Nanobody design notes: the exosome protein of Candidatus Methanosuratincola

The target is an exosome protein from Candidatus Methanosuratincola, possibly one domain of it, and the binder is a nanobody; residues are numbered sequentially along each chain.

Target sequence: MISKVSMSLICHATEDPRKVEQALLNLLPEGMRGSAQIKYTIARGHHGNEIRVASLEEEGTRAKDAVDYMTKLLPPGDLLRLRDEIDRFFDSRSALFIRFEKQKAYAGSLRLSESDDIIRVKISLQLRKGEDTKSRLLEILSLA

Starting nanobody: EVQLVESGGGLVQAGGSLRLSCVASGINSSFDFAAWYRQPPGNERDWVATIWVRLTYYADSVKGRFTVSRDNAKNTLYLQMNSLEPEDTATYYCWDFDDKIWGQGTLVTVSS

Predicted complex (target, then binder):
């Protein structure tokens, strides 16, 4: 079962924050965007040395709906890669870590990314003890 | 349960080097979004460095001398500290932004 999804990206000092926030909102079904809450995390240092990370979290049914929406946005090639390489995206803490192209998300499309300027997506799962995690992940994501 | 354990601190002469480690125990951590902070004696905790996926960011006071990195296979976050100065004396902490947990800290003392 999907318990939570967390989506985050860096808002560079030269970027329009509204565009950055739109990139996050585009990962959600349109009907969920108005109630989504974007939070900023700032790594504090000496004056003028701040890193701004915009993030969005959804839980429960809203998390499942967001993940379902993201899988619908992904092109078939990216879905096959996610399915075939699922082990590369999963950590032993019962979570998937997926990275999407930030600029594509702003433009309304979704692509897996290996670059540095990305949206980080963490999908948290509630798994029963002894459950085969890989099989369960593919089932939950409808990639079996 | 996730716990962070820092190590590698100690006494070092000015100009010297140390490498700090932060190991996640209990379960594996990616350290995809993590940071190092330090608390000088009698002072507040100051930001030192942040890692975001493959990007790294540094406080001005340590830029060029400190390097943050990670080893996903060992579930470890590192801080390589070169050209140490007495002003670097502090307890160093790692922070995981995903789990929002601190380590216990490791003391670094830089003598002149």
């Amino acid at each position: 079962m999907i318990s939570k999804v967390s989506m985050s990206l860096i808002c560079h000092a030269t970027e329009d924050p509204r565009k950055v926030e739109q990139a996050l909102l585009n990962l959600l079904p349109e009907g969920m965007r108005g109630s989504a809450q974007i939070k900023y995390t700032i790594a504090r240092g000496h004056h003028g040395n701040e890193i701004r990370v915009a993030s969005l979290e959804e839980e429960g049914t809203r998390a499942k709906d967001a993940v379902d929406y993201m899988t619908k946005l992904l092109p078939p090639g990216d879905l096959l890669r996610l399915r075939d390489e699922i082990d590369r995206f999963f950590d032993s803490r019962s979570a998937l870590f997926i990275r999407f192209e930030k600029q594509k998300a702003y433009a309304g499309s979704l692509r897996l990314s290996e670059s540095d300027d990305i949206i980080r997506v963490k999908i948290s799962l509630q798994l029963r003890k002894g459950e085969d995690t890989k099989s369960r992940l593919l089932e939950i994501l409808s990639l079996a | 349960e996730v716990q962070l354990v820092e190590s590698g601190g100690g006494l070092v002469q000015a100009g010297g080097s140390l490498r700090l480690s932060c190991v996640a125990s209990g379960i594996n951590s990616s350290f995809d979004f993590a940071a190092w902070y330090r608390q000088p004696p009698g002072n507040e905790r100051d930001w030192v460095a942040t890692i975001w996926v493959r990007l790294t960011y540094y406080a001005d006071s340590v830029k060029g001398r400190f390097t943050v990195s990670r080893d996903n296979a060992k579930n470890t976050l590192y801080l390589q500290m070169n050209s140490l100065e007495p002003e670097d004396t502090a307890t160093y902490y790692c922070w995981d932004f995903d789990d929002k947990i601190w380590g216990q800290g490791t003391l670094v003392t830089v003598s002149s």

The structures are computed models, and whether each change helped or hurt binding was also predicted by computation, not confirmed by measurement.

The first step made two changes in the binder's CDR2, Trp52Phe and Val53Tyr. Trp52 had lain against the target's Ser8, Leu9, Ile10, Val53 and Arg120, and the binder's Val53 against Arg99, Ile118 and Arg120. Predicted binding was much stronger, and the pair became the incumbent. Phe52 kept most of the old surface and added Ile118, while Tyr53 gained a hydrogen bond to Arg99. A likely reason is that Phe52 stayed aromatic on a largely greasy patch while Tyr53 brought a polar group to Arg99, though the two effects cannot be separated.

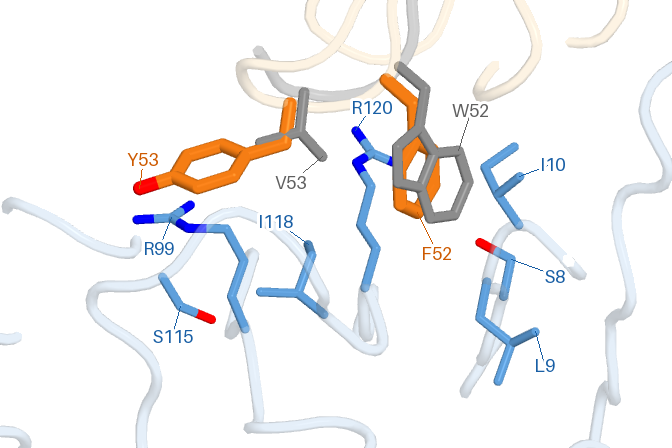
Close-up of Trp52Phe and Val53Tyr, with the old side chains in gray, the new ones in orange and target residues including Ile10, Arg99, Ile118 and Arg120 in blue. These views use one predicted model apiece and draw its polar contacts as dashes; the text goes by what most predictions agree on, which may be fewer bonds.

The next step combined Asp32Tyr in CDR1 with Tyr57Asn in CDR2. Asp32 had formed a salt bridge with the target's Arg120, and Tyr57 had covered Ile10, His12 and Ile51. The predicted effect was strongly negative, so the incumbent stayed. The model gave no reliable placement for the new side chains. Losing the negative charge opposite Arg120 probably contributed.

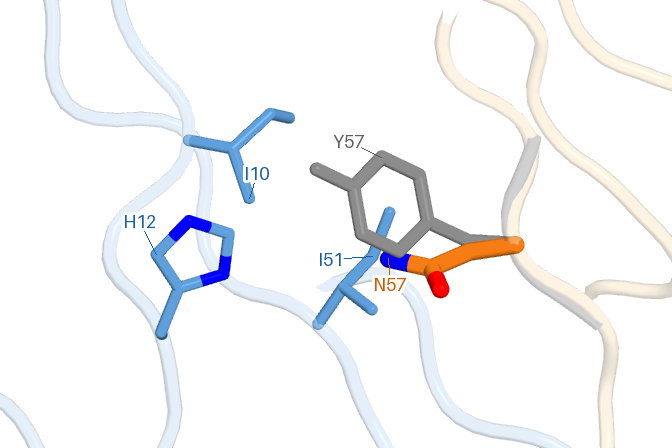
Close-up of Tyr57Asn, laid onto the earlier design's pose, with the target's Ile10, His12 and Ile51.

Step three tried Ile27Tyr in CDR1 and Ala59Phe at the end of CDR2. Ile27 had rested on the target's Arg93, and Ala59 had made only slight contact with Gly45 and Asn49. This version was expected to be a weaker binder and was dropped. Tyr27 still met Arg93, and Phe59 reached Gly45 and His46. Nearby, however, the binder's Asp46 lost its packing against His46, and backbone hydrogen bonds from Trp47 to Arg44 and from Asp60 to Asn49 disappeared. The bulk of Phe59 may have disturbed these neighbors.

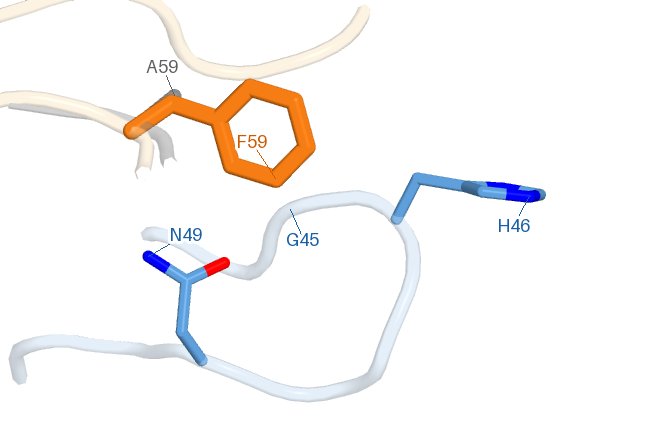
Close-up of Ala59Phe, with the target's Gly45, His46 and Asn49.

Asn28Leu and Tyr53Leu came next. In the incumbent, Asn28 hydrogen-bonded to the target's Ser92, and Tyr53 hydrogen-bonded to Arg99 while also covering Ile118. Together the changes were predicted to diminish binding sharply, and neither was kept. Leu28 now lay on Arg93 and Leu53 still covered Arg99 and Ile118, but both hydrogen bonds were gone. One plausible cause is the greasy side chain at position 28, beside polar Ser92 and charged Arg93.

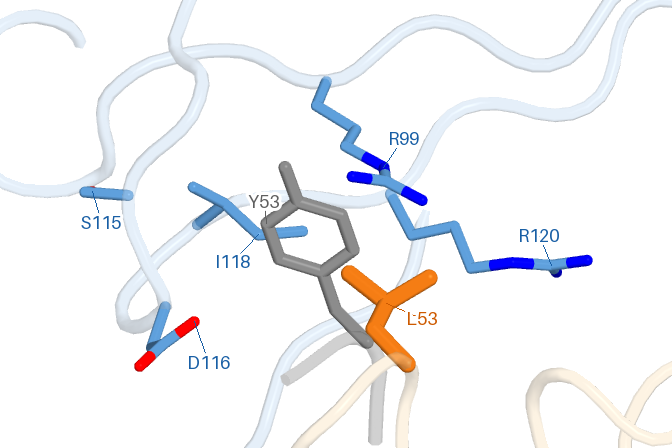
Close-up of Tyr53Leu, with target residues including Arg99, Asp116, Ile118 and Arg120.

The fifth step made three changes: Asn28Asp, Leu55Ser and, in CDR3, Phe97Leu. Asn28 had its hydrogen bond to the target's Ser92, Leu55 sat against Asp116, and the binder's Phe97 only grazed Val53. Predicted binding was essentially unchanged, and the incumbent stayed. Asp28 made only light contact with Ser92 and Arg93, Ser55 hydrogen-bonded to the backbone of Asp116, and Leu97 just met Thr41. The binder's Arg54 exchanged its salt bridge with Asp116 for one with Glu114. Small gains and losses may have cancelled out.

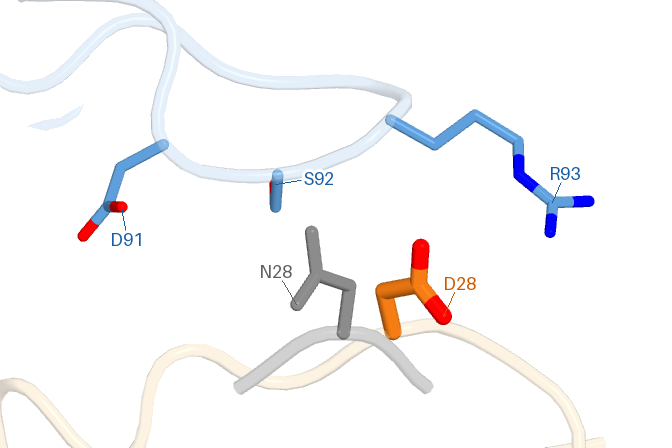
Close-up of Asn28Asp, with the target's Asp91, Ser92 and Arg93.

Ser30Thr and Asp32Leu, both in CDR1, followed. Ser30 had been at the margin of the target's Arg120, and Asp32 held its salt bridge to that same arginine. The result was expected to be a much weaker binder, so the incumbent was unchanged. No dependable contacts were modelled for either new residue. Leucine carries no charge to pair with Arg120, which is the likeliest reason.

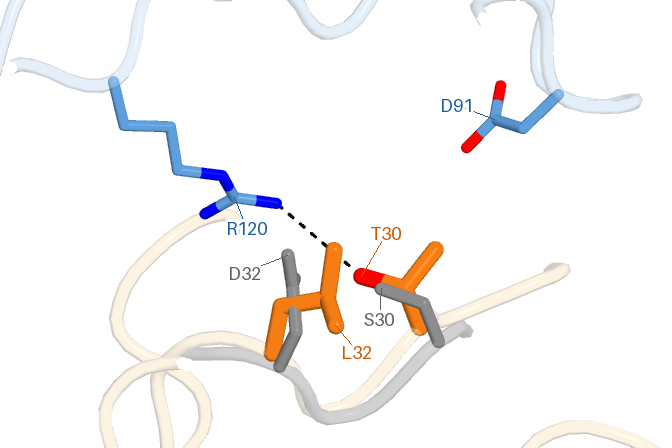
Close-up of Ser30Thr and Asp32Leu, with the target's Asp91 and Arg120.

Step seven paired Asp32Gln with Phe52Trp. Asp32 had its salt bridge to the target's Arg120, and Phe52 touched Ser8, Leu9, Ile10, Ile118 and Arg120. Predicted binding was far weaker, and both changes were discarded. The whole pose shifted: Gln32 hydrogen-bonded to Arg120, Trp52 met Val53 but lost Ile118 and Arg120, and the binder's Asp46 let go of His46. Glutamine is polar but neutral, so it probably made a poorer partner for Arg120 than aspartate.

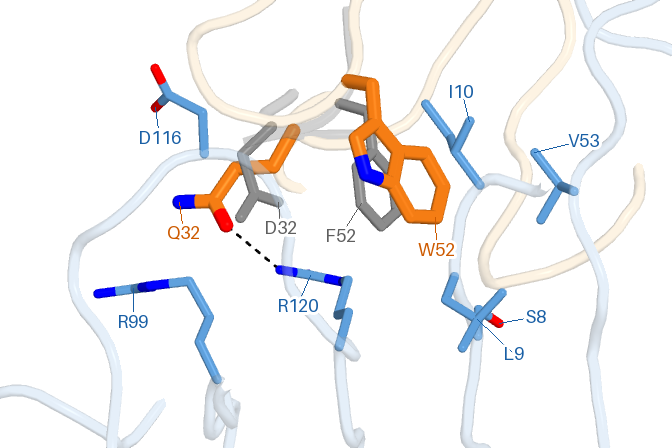
Close-up of Phe52Trp and Asp32Gln, with target residues including Ile10, Val53, Arg99 and Arg120.

Three changes came together in step eight: Phe52Tyr, Tyr53Arg and, in CDR3, Asp98Tyr. Phe52 had covered the target's Ser8, Leu9, Ile10, Ile118 and Arg120, Tyr53 had met Arg99 and Ile118, and Asp98 had a salt bridge with Arg120. The predicted effect was again strongly negative, leaving the incumbent in place. The model could not position the new side chains with confidence. Charge offers a likely reason, since the step put an arginine near Arg99 and removed an aspartate facing Arg120.

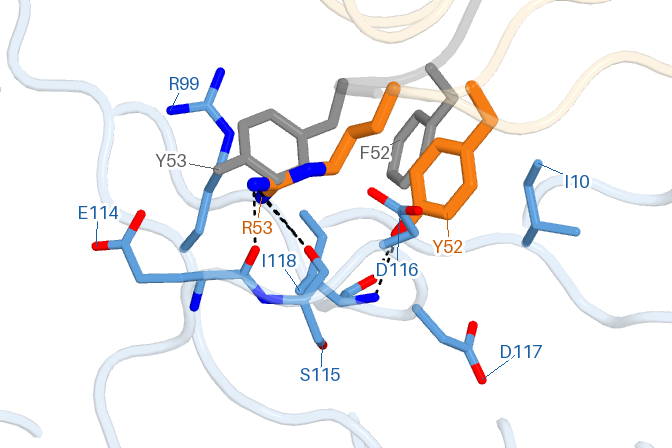
Close-up of Phe52Tyr and Tyr53Arg, with target residues including Ile10, Arg99, Glu114, Asp116 and Ile118.

Two subtler changes, Ile27Val and Tyr57Phe, were tested next. Ile27 had rested on the target's Arg93, and Tyr57 on Ile10, His12 and Ile51. The combination was predicted to diminish binding, and the incumbent stood. Val27 only skimmed Arg93, and Phe57 kept Ile10 and Ile51 but lost His12. Backbone hydrogen bonds from the binder's Trp47 to Arg44 and from Asp60 to Asn49 were also lost. Both new side chains are slightly smaller, so they probably covered less of the target.

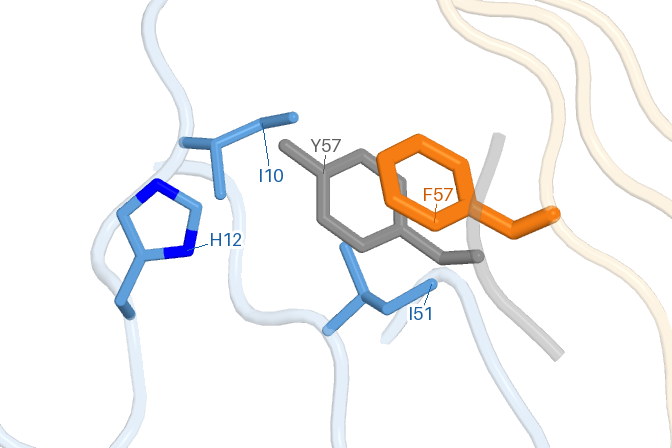
Close-up of Tyr57Phe, with the target's Ile10, His12 and Ile51.

Step ten brought Phe52Asn and Tyr58Phe, both in CDR2. Phe52 had its broad contact with the target's Ser8, Leu9, Ile10, Ile118 and Arg120, while Tyr58 used its backbone to hydrogen-bond to Asn49. Predicted binding was weaker, so neither change was carried forward. Asn52 kept only Ile10, whereas Phe58 retained the backbone hydrogen bond. A small polar side chain was probably a poor replacement for an aromatic ring on this greasy surface.

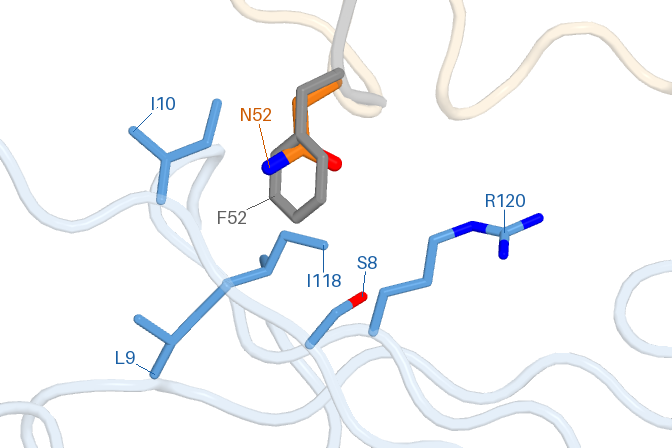
Close-up of Phe52Asn, with the target's Ser8, Leu9, Ile10, Ile118 and Arg120.

The eleventh step made three changes: Asn28Asp, Phe33Val and Tyr53Val. Asn28 hydrogen-bonded to the target's Ser92, the binder's Phe33 lay on Val53 and Arg120, and Tyr53 met Arg99 and Ile118. This version was expected to be a stronger binder and became the incumbent. Asp28 now formed a salt bridge with Arg93. Val33 kept Arg120 but lost the target's Val53, and the binder's new Val53 gave up the hydrogen bond to Arg99 but added contact with Arg120. The binder's Phe97 also settled against Ser8 and Val53. The opposite charges of Asp28 and Arg93 may have helped, although the step does not isolate that change.

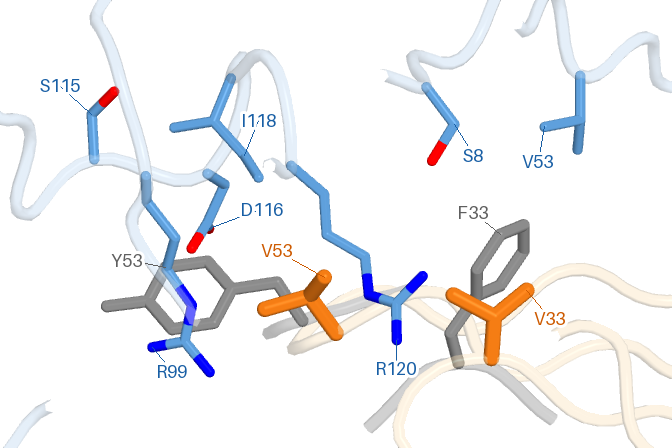
Close-up of Tyr53Val and Phe33Val, with target residues including Val53, Arg99, Ile118 and Arg120.

Phe97Tyr and Asp98Leu then altered CDR3. The binder's Phe97 had been lying on the target's Ser8 and Val53, and Asp98 had salt bridges with Arg120 and Lys122. The pair was predicted to diminish binding greatly, and the incumbent held. Neither new side chain had a trustworthy modelled position. Replacing an aspartate that faced two positive residues with neutral leucine is a likely cause.

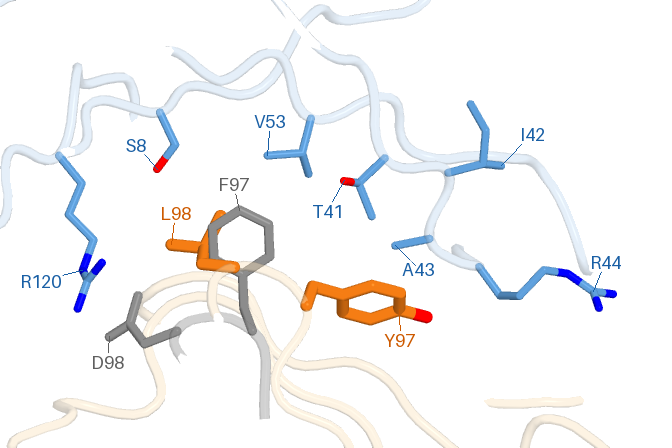
Close-up of Phe97Tyr and Asp98Leu, with target residues including Ser8, Thr41, Val53 and Arg120.

Step thirteen combined Asp28Ile, Ser30Thr and Leu55Gly. Asp28 had its salt bridge to the target's Arg93, Ser30 made faint contact with Asp91 and Phe97, and Leu55 rested on Asp116. Predicted binding was much weaker, and all three changes were dropped. Ile28 made a backbone hydrogen bond to Arg93, but the salt bridge was gone. Thr30 made only slight contact, and Gly55 had no lasting one. Losing the charge at position 28 probably mattered.

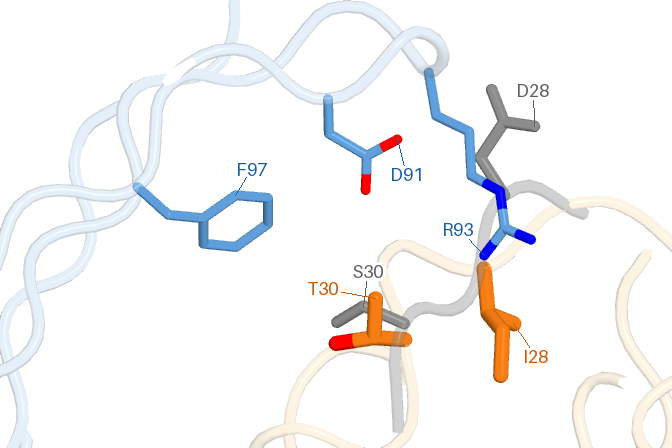
Close-up of Asp28Ile and Ser30Thr, with the target's Asp91, Arg93 and Phe97.

Asp28Tyr, Leu55Tyr and Phe97Ser were introduced together next. They replaced the aspartate bridged to the target's Arg93, the leucine on Asp116 and the phenylalanine on Ser8 and Val53. The outcome was expected to be a far weaker binder, and the incumbent remained. With no well-defined placement for the new residues, contacts cannot explain the drop. Serine is much smaller and more polar than phenylalanine, so poorer cover of the target's Val53 is one possibility.

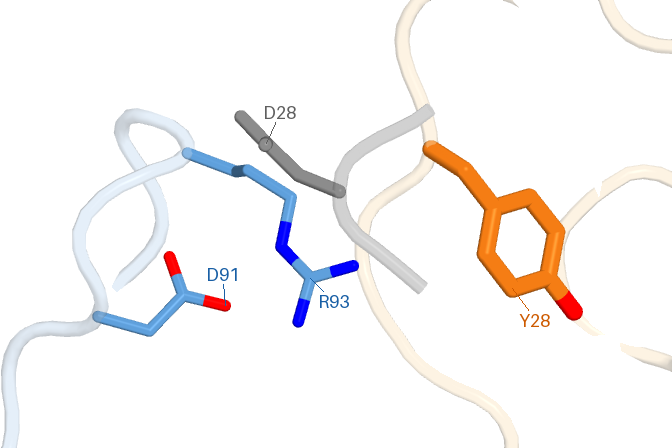
Close-up of Asp28Tyr, with the target's Asp91 and Arg93.

Step fifteen made two changes, Ser30Asn and Leu55Ala. Ser30 had only faint contact with the target's Asp91 and Phe97, and Leu55 sat against Asp116. The predicted effect was positive, and the design became the incumbent. Asn30 now lay against Phe97, Ala55 just met Asp116, and the binder's Phe52 regained Ile118. Arg54 lost its salt bridge with Asp116. The longer side chain of Asn30 may have helped by reaching Phe97.

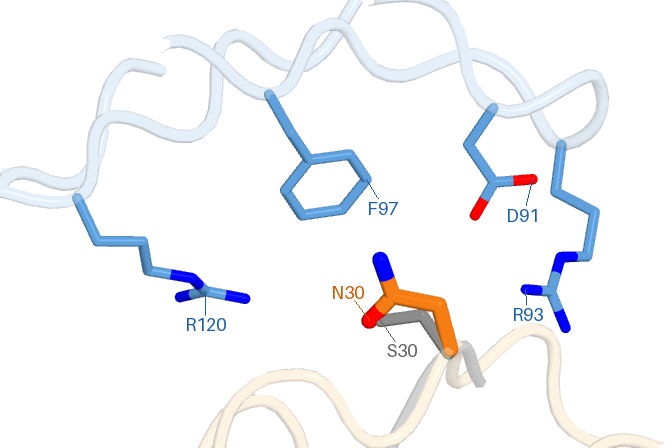
Close-up of Ser30Asn, with the target's Asp91, Arg93, Phe97 and Arg120.

Finally came Phe52Glu, Ala55Gly and Tyr58Phe. Phe52 had covered the target's Ser8, Leu9, Ile10, Val53, Ile118 and Arg120, Ala55 had skirted Asp116, and Tyr58 had made its backbone hydrogen bond to Asn49. Predicted binding was far weaker, so the incumbent was kept. The new side chains had no confident modelled positions. A charged glutamate probably suited the greasy part of this patch badly.

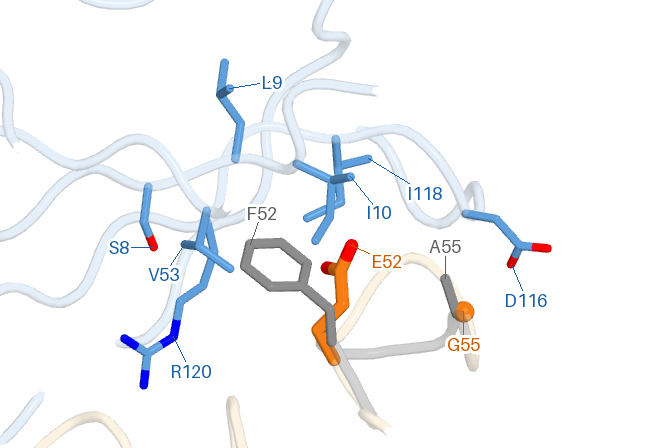
Close-up of Phe52Glu and Ala55Gly, laid onto the earlier design's pose, with target residues including Leu9, Ile10, Val53 and Ile118.

The best design overall was therefore the one from step fifteen, expected to be a much stronger binder than the start. It differs by Asn28Asp, Ser30Asn, Phe33Val, Trp52Phe and Leu55Ala; position 53 returned to its original valine.

Final nanobody: EVQLVESGGGLVQAGGSLRLSCVASGIDSNFDVAAWYRQPPGNERDWVATIFVRATYYADSVKGRFTVSRDNAKNTLYLQMNSLEPEDTATYYCWDFDDKIWGQGTLVTVSS

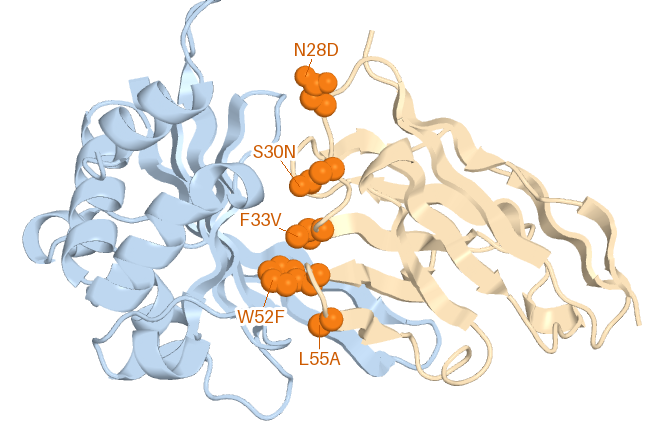
The whole final complex, with the target in pale blue, the binder in pale orange and the side chains that differ from the start as orange spheres.

Every step combined changes, so these lessons are what the predictions favor, not isolated effects. The target offers a greasy patch around Ile10, Val53 and Ile118, bordered by the positive residues Arg93, Arg99, Arg120 and Lys122. Binder position 52 appears to want phenylalanine: steps replacing it with tryptophan, tyrosine, asparagine or glutamate all fared worse. Position 53 was part of improved designs as either tyrosine or valine, while leucine and arginine appeared in much weaker ones. Tyrosine at position 57 is worth keeping over the target's Ile10, His12 and Ile51.

Negative charge is favored at binder positions 32 and 98, facing Arg120, with Lys122 also near position 98; every step that removed either aspartate was predicted to be much worse. Aspartate at position 28 looks suitable near Arg93, though its salt bridge is absent from the final model's contacts. Leucine, isoleucine and tyrosine there all came with large losses. At position 30, asparagine accompanied a gain and threonine two losses. At position 55, alanine was part of a gain, while both steps with glycine did badly. Position 97 is best left as phenylalanine, although leucine there came with no clear change. The main things to avoid are neutral replacements for the aspartates facing Arg120, polar or charged side chains at position 52, and added bulk at position 59.